Q: The target is a TusA-related sulfurtransferase: MADRVLDYSGLKCPYPILKLSAQYPQFKQGEIIEVIGDCPTFEKDIKAWCQKLGKPILNIEKQGNKLKVTIRI

The starting antibody Fv, numbered sequentially along each chain, is: VH: EVQLVQSGAEVKKPGESLKISCKGSGYTSTNIIIGWVRQMPGKGLEWMGIIFLDLDLIRYSPSFQGQVTISADKSITTAYLQWSSLKASDTAMYYCARAYFIENILVVDLWGQGTLVTVSS VL: DIVMTQTPLSSPVTLGQPASISCRSSQSLVDVGGKNALSWLQQRPGQPPRLLIYEASKQDSGVPDRFSGSGAGTDFTLKISRVEAEDVGVYYCMQTYELPPTFGGGTKVEIK

Here is the predicted structure of the unmutated complex.
């Protein structure tokens, strides 16, 4: 069970990653989050975010035209 | 005091390079979006592009893609706007602006004083 | 790009009288949270822009109560209930629904 589910579907890129970055200071170290998005650069943006901050991606799951990315904070 | 301070006015000739700056103070450099806006003499405002400092994420407006370079130094909360070769048509006032989220809406709430760039032979 | 269309281009107003400025977007500015990504800016002569209204209707801190915003979706209005001399300038609507933002063409408010 994820500690947070962040559903950014319907948002235009790069808004999902900007919103994630704005909320990130509220997250606790070690939390498991699920981030959902469906805009064209979402997967690229979330991977770059995780790489820059050193946060492992635990899973990437396609749900129709949406992508759910599970991250350990 | 929270503010954006831009570098001083520039008088240049066509073909010269230029880099102007926008330094933020009175707030931390996390989650900062800085944008650049052009105002040609007697004209309205035009967004040129934005940079999200935390990720070096840059998005240009289509008419400015390839025409200027936006960059930043997060460690000093400073954004830059650069031209490799100025044209007379680059004569304008250039503003920087800060954006951040209020609830779920991105809001542009703080503006620099402007940098006048004059390009003439 | 989202096109923002402002009317009128110029609004000469007698001191103490109201002014009303219209802004129309080429597509809805309602985000997934139901809020309108529309701001109003003021630019006094020789000064940088200043935020007046965000989320279509919310006043920024320190903005006089005579400024109000209304509307939703694609149609938005800025009203100045009683124009003062310090209100002379150009007013812009701006969308932040998609990035980079786009401005309306501006409306010049002047005293006649």
């Amino acid at each position: 069970m994820a500690d947070r589910v962040l559903d950014y579907s319907g948002l235009k890129c790069p808004y999902p990653i900007l919103k994630l970055s704005a909320q990130y200071p509220q997250f606790k170290q070690g939390e498991i989050i699920e981030v959902i998005g469906d805009c064209p650069t979402f997967e690229k943006d979330i991977k770059a975010w995780c790489q820059k901050l050193g946060k492992p991606i635990l899973n990437i799951e396609k749900q129709g035209n949406k992508l759910k990315v599970t991250i350990r904070i | 005091e929270v503010q954006l301070v831009q570098s001083g006015a520039e008088v240049k000739k066509p073909g010269e390079s230029l880099k102007i700056s926008c330094k933020g103070s009175g707030y931390t450099s996390t989650n900062i979006i800085i944008g650049w806006v052009r105002q040609m003499p007697g004209k309205g405002l035009e967004w040129m592009g934005i940079i999200f400092l935390d990720l070096d994420l840059i998005r240009y407006s289509p008419s400015f893609q390839g025409q200027v370079t936006i960059s930043a130094d997060k460690s000093i909360t400073t954004a830059y706007l650069q031209w490799s070769s100025l044209k007379a048509s680059d004569t304008a006032m250039y503003y920087c602006a800060r954006a951040y989220f209020i609830e779920n809406i991105l809001v542009v709430d703080l503006w620099g004083q402007g940098t006048l760039v004059t390009v003439s032979s | 790009d989202i096109v923002m269309t402002q009317t009128p281009l110029s609004s000469p107003v007698t001191l103490g009288q109201p002014a009303s400025i219209s802004c129309r977007s080429s597509q809805s500015l309602v985000d997934v949270g139901g809020k309108n990504a529309l701001s109003w800016l003021q630019q006094r002569p020789g000064q940088p822009p200043r935020l007046l209204i965000y989320e279509a209707s919310k006043q920024d801190s320190g903005v006089p109560d005579r400024f109000s915003g209304s509307g939703a979706g694609t149609d938005f209005t800025l009203k100045i209930s009683r124009v003062e001399a310090e209100d002379v300038g150009v007013y812009y609507c701006m969308q932040t629904y998609e990035l980079p933002p786009t401005f309306g063409g501006g409306t010049k408010v002047e005293i006649k």

A: Every structure and outcome here comes from computer prediction, and none is a laboratory measurement.

Q: What happens in the first round, with light-chain threonine 96 to isoleucine and light-chain glutamate 98 to phenylalanine?

A: The pair gives a poorer predicted binder, so the starting design remains the reference, the best version so far. Originally, the light-chain Thr96 backbone hydrogen-bonds to target Tyr15, and light-chain Glu98 rests against target Lys12. The variant cannot be placed reliably on the target, so its contacts are unknown, and neither change can be blamed alone.

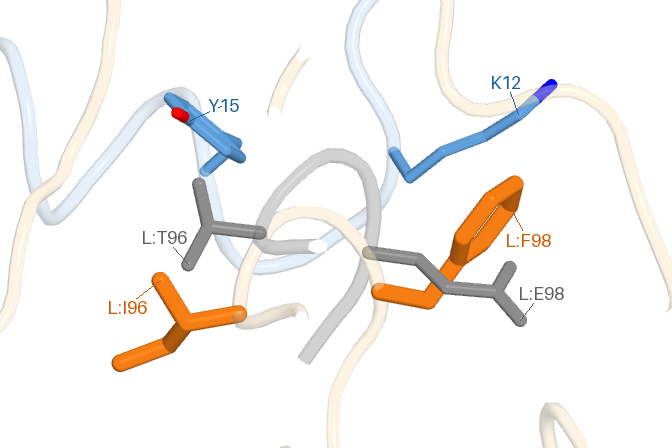
Light-chain threonine 96 to isoleucine and glutamate 98 to phenylalanine, with old side chains gray, new ones orange, and target Lys12 and Tyr15 blue. Throughout, dashed lines are the polar contacts of just the one model drawn; a bond that most other predictions lack is treated as absent in the text.

Q: What about heavy-chain asparagine 31 to tyrosine?

A: Predicted binding is about level, and the reference stays. The asparagine touches target Ala22. Tyrosine keeps that contact, reaches target Ser21 and hydrogen-bonds to the backbone of target Leu18. Heavy-chain Asn104 also meets target Lys19, while heavy-chain Phe52 loses target Ser21. The added contacts bring no clear benefit.

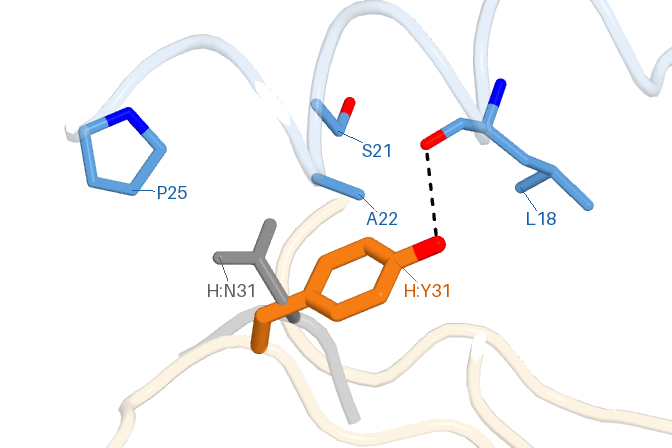
Heavy-chain asparagine 31 to tyrosine, beside target Leu18, Ser21, Ala22 and Pro25.

Q: And heavy-chain phenylalanine 52 to histidine?

A: This is a better predicted binder and becomes the reference. Phenylalanine lies against Leu18 and Ser21 on a target helix. Histidine keeps only the leucine contact, and heavy-chain Asn31 now hydrogen-bonds to that serine. A smaller, more polar ring may suit this boundary between greasy and polar surface.

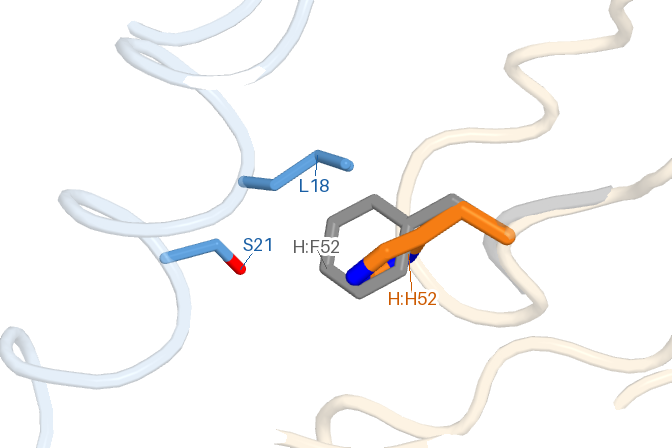
Heavy-chain phenylalanine 52 to histidine, with target Leu18 and Ser21.

Q: How does light-chain glutamate 98 to tyrosine fare?

A: It is a predicted loss and is dropped. In the current reference, the glutamate only grazes target Lys12 and Tyr15, whereas tyrosine settles against the lysine. A negative charge near that positive side chain may be worth more than closer packing.

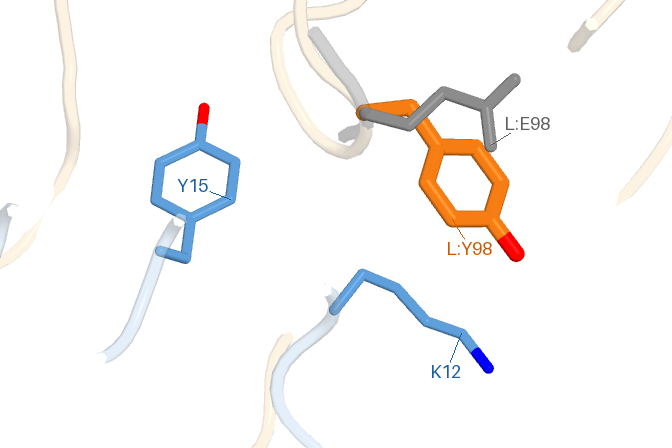
Light-chain glutamate 98 to tyrosine, with target Lys12 and Tyr15.

Q: What does light-chain glutamine 27 to aspartate do?

A: Expected binding hardly moves, so the reference holds. Neither residue makes lasting contact with the target, which probably leaves the new charge little to act on.

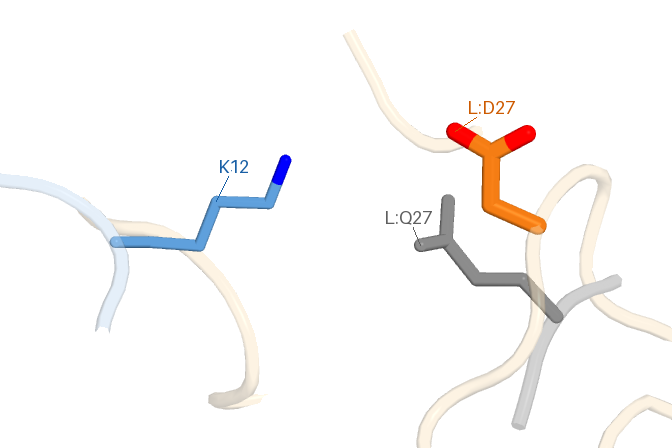
Light-chain glutamine 27 to aspartate, shown with target Lys12.

Q: And heavy-chain phenylalanine 101 to proline?

A: The prediction is roughly a tie, and the change is not kept. Phenylalanine sits against target Tyr15, Leu18 and Lys19, while proline has no consistent contact. Elsewhere, heavy-chain Leu55, Leu57 and Asn104 pick up target Trp49, Leu18 and Leu11, respectively, and heavy-chain Asn31 loses its hydrogen bond. The new contacts may compensate, or the ring may contribute less than its position suggests.

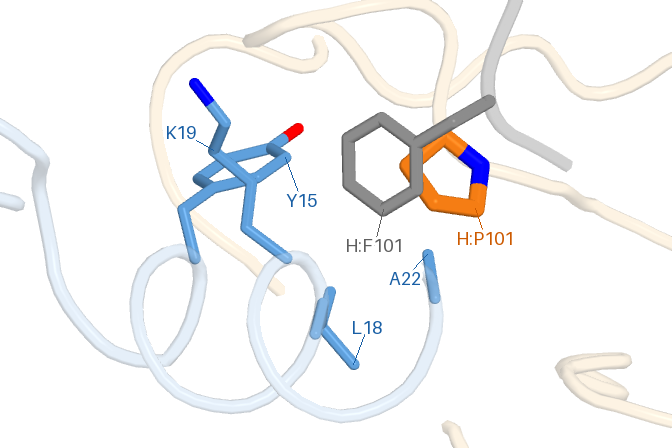
Heavy-chain phenylalanine 101 to proline, with target Tyr15, Leu18, Lys19 and Ala22.

Q: What comes of light-chain tyrosine 97 to phenylalanine?

A: There is no clear predicted gain or loss, and the reference stands. Both rings lean on target Lys12, suggesting that the hydroxyl is dispensable. Heavy-chain Phe101 also reaches target Ala22, to no evident advantage.

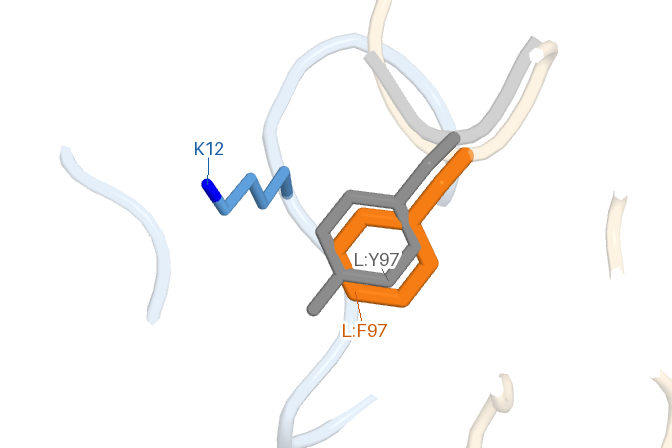
Light-chain tyrosine 97 to phenylalanine, beside target Lys12.

Q: How about heavy-chain aspartate 54 to proline with light-chain glutamate 98 to arginine?

A: That variant is expected to be a far weaker binder and is discarded. Heavy-chain Asp54 brushes target Lys52, as light-chain Glu98 does target Lys12 and Tyr15. The new pose is too uncertain to read. Removing two acids near lysines could cost attraction, arginine could add repulsion, and proline could distort its loop, but this round cannot separate those possibilities.

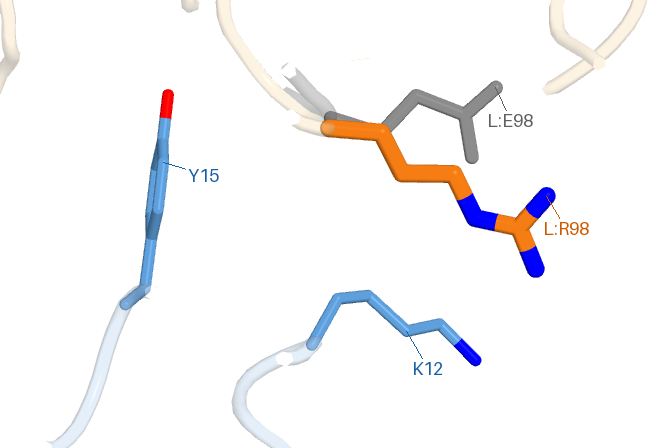
Light-chain glutamate 98 to arginine, with target Lys12 and Tyr15.

Q: What about heavy-chain phenylalanine 101 to methionine?

A: A large predicted gain makes this the new reference. Methionine touches the same target residues, Tyr15, Leu18 and Lys19, and its flexible side chain plausibly fits among them better than a rigid ring. The heavy-chain Leu106 backbone gains a hydrogen bond to target Tyr15. Heavy-chain Leu55 meets target Trp49, heavy-chain Asn104 meets target Leu11, and heavy-chain Asn31 loses its hydrogen bond. Those last shifts also occur with proline, so they are unlikely to explain the gain alone.

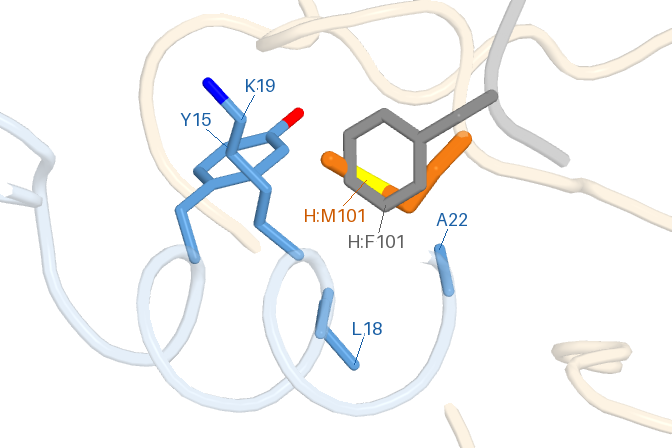
Heavy-chain phenylalanine 101 to methionine, with target Tyr15, Leu18, Lys19 and Ala22.

Q: And heavy-chain tyrosine 100 to arginine with light-chain proline 101 to leucine?

A: Together they make a better predicted binder, and both enter the reference. Heavy-chain position 100 has no persistent target contact before or after. Light-chain Pro101 has none either, and leucine only skims target Tyr15. Heavy-chain Leu106 gains contact with target Leu18 but loses its backbone hydrogen bond, and light-chain Val32 loses target Leu11. The effect may be indirect, through loop shape, and cannot be assigned to either change.

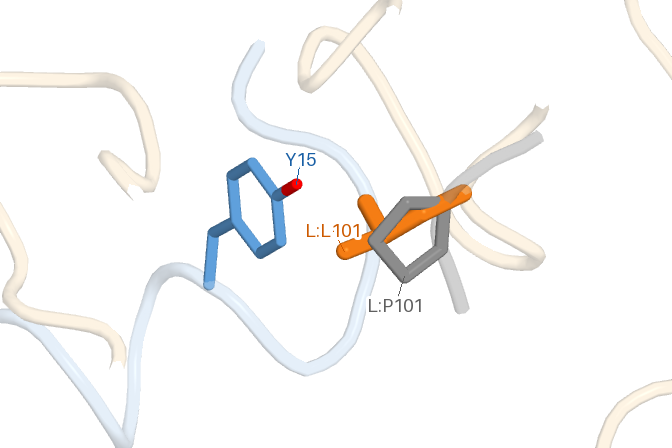
Light-chain proline 101 to leucine, near target Tyr15.

Q: What follows from heavy-chain asparagine 104 to methionine?

A: The result is a poorer predicted binder, so asparagine stays. It touches target Leu11 and hydrogen-bonds to target Lys19. Methionine instead lies against target Lys19 and Gln23, bonding to the lysine through its own backbone. Other gains include a salt bridge from light-chain Asp31 to that lysine, but heavy-chain Leu106 loses target Leu18. The small polar side chain and the packing around it seem to matter more than these additions.

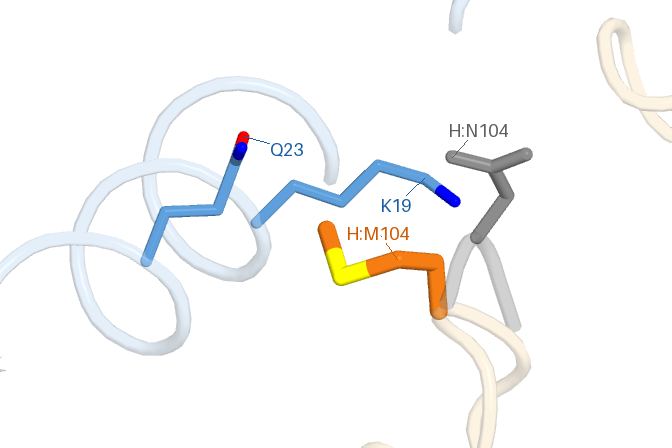
Heavy-chain asparagine 104 to methionine, with target Lys19 and Gln23 and the old binder overlaid on the new pose.

Q: How does heavy-chain asparagine 31 to methionine compare?

A: It is expected to bind about as well, leaving the reference alone. A hydrogen bond to the backbone of target Ser21 gives way to packing against target Ser21, Tyr24 and Leu53, and heavy-chain Leu55 also reaches that leucine. As with tyrosine here, touching more surface yields no clear advantage.

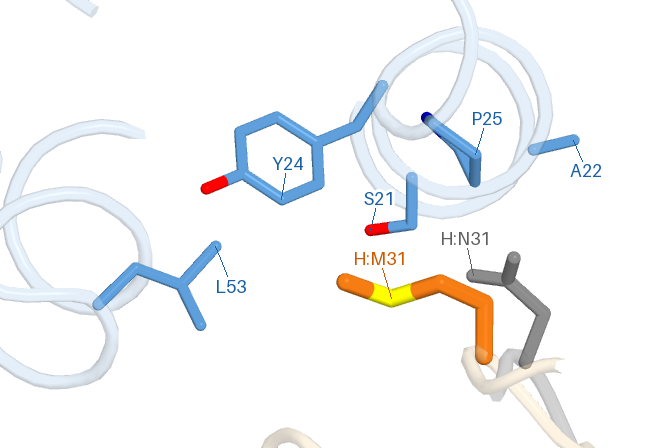
Heavy-chain asparagine 31 to methionine, with target Ser21, Tyr24 and Leu53.

Q: What about heavy-chain asparagine 104 to aspartate with light-chain tyrosine 97 to tryptophan?

A: This round brings a predicted loss, and neither change is kept. Aspartate still touches target Leu11 and turns the hydrogen bond with target Lys19 into a salt bridge, while tryptophan stays against target Lys12. Those contacts do not explain the loss. Heavy-chain Leu106 again parts from target Leu18, which may matter, but either change could be responsible.

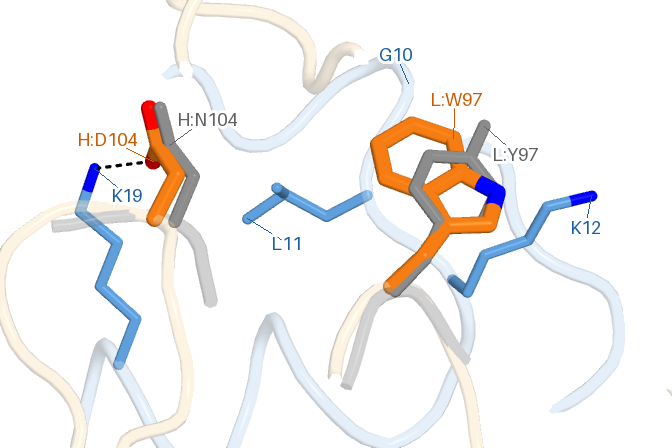
Heavy-chain asparagine 104 to aspartate and light-chain tyrosine 97 to tryptophan, with target Leu11, Lys12 and Lys19.

Q: And heavy-chain leucine 55 to isoleucine with heavy-chain isoleucine 105 to phenylalanine?

A: Predicted binding is essentially unchanged, and the reference is retained. The new isoleucine meets target Trp49, as leucine does. Phenylalanine makes fuller contact with target Tyr15 than its predecessor, and heavy-chain His52 reaches target Ser21. These hydrophobic swaps appear tolerated, at least together.

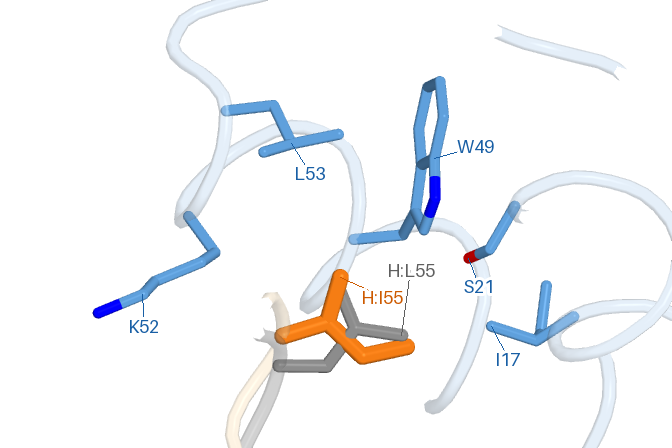
Heavy-chain leucine 55 to isoleucine, with target Ile17, Ser21, Trp49, Lys52 and Leu53.

Q: What happens with heavy-chain methionine 101 to phenylalanine and light-chain aspartate 60 to phenylalanine?

A: The variant is expected to be a weaker binder, so the reference stays. At heavy-chain position 101, the ring keeps target Leu18 and Lys19 but loses target Tyr15. Heavy-chain Asn104 leaves target Leu11 and now bonds to the lysine through its backbone, while heavy-chain Leu106 loses target Leu18. Light-chain position 60 makes no stable target contact either way. The earlier single change points to losing methionine as the likely cause, though the light-chain change may contribute.

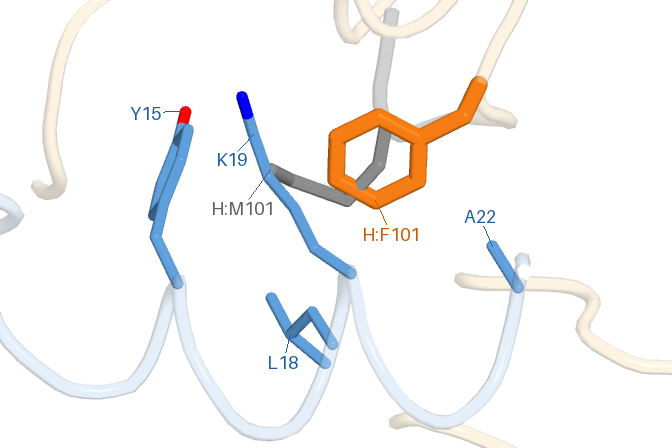
Heavy-chain methionine 101 to phenylalanine, with target Tyr15, Leu18, Lys19 and Ala22.

Q: Which design is best overall?

A: It carries heavy-chain His52, Arg100 and Met101 with light-chain Leu101. It is a far better predicted binder than the start, and its interface is modelled with confidence: VH: EVQLVQSGAEVKKPGESLKISCKGSGYTSTNIIIGWVRQMPGKGLEWMGIIHLDLDLIRYSPSFQGQVTISADKSITTAYLQWSSLKASDTAMYYCARARMIENILVVDLWGQGTLVTVSS VL: DIVMTQTPLSSPVTLGQPASISCRSSQSLVDVGGKNALSWLQQRPGQPPRLLIYEASKQDSGVPDRFSGSGAGTDFTLKISRVEAEDVGVYYCMQTYELPLTFGGGTKVEIK

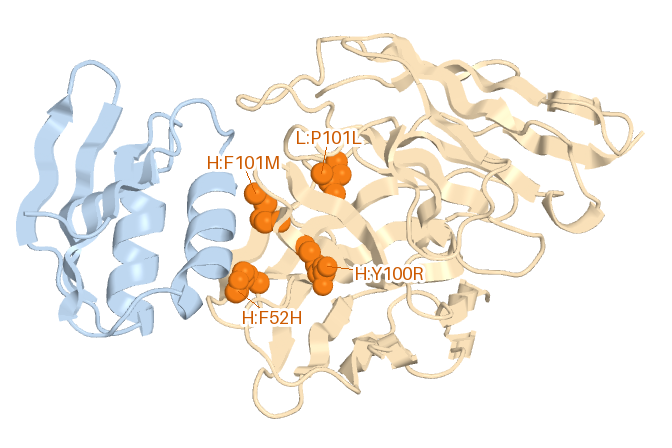
The whole final complex, with the target pale blue, the binder pale orange and side chains that differ from the start as orange spheres.

Q: What does this target want from a binder?

A: The predictions favor well-fitted hydrophobic cover over target Pro14, Tyr15 and Leu18. Flexible methionine at heavy-chain position 101 is the clearest preference, with histidine preferred over phenylalanine at heavy-chain position 52. Heavy-chain Ile33, Leu57 and Leu106 and light-chain Leu99 share this patch, though none is varied. Heavy-chain Arg100 and light-chain Leu101 are favored as a pair.

Around that patch, the predictions favor small, polar heavy-chain Asn104 by target Lys19, and acidic light-chain Glu98 by target Lys12, with tyrosine or phenylalanine at light-chain position 97. Heavy-chain Asp56 and Arg59 form salt bridges to target Lys52 and Asp45, although their value is untested. Heavy-chain position 31 tolerates varied side chains. The things to avoid are replacing light-chain Glu98 with an aromatic or, less certainly, a positive residue, putting methionine at heavy-chain position 104, and assuming that more contacts mean stronger predicted binding.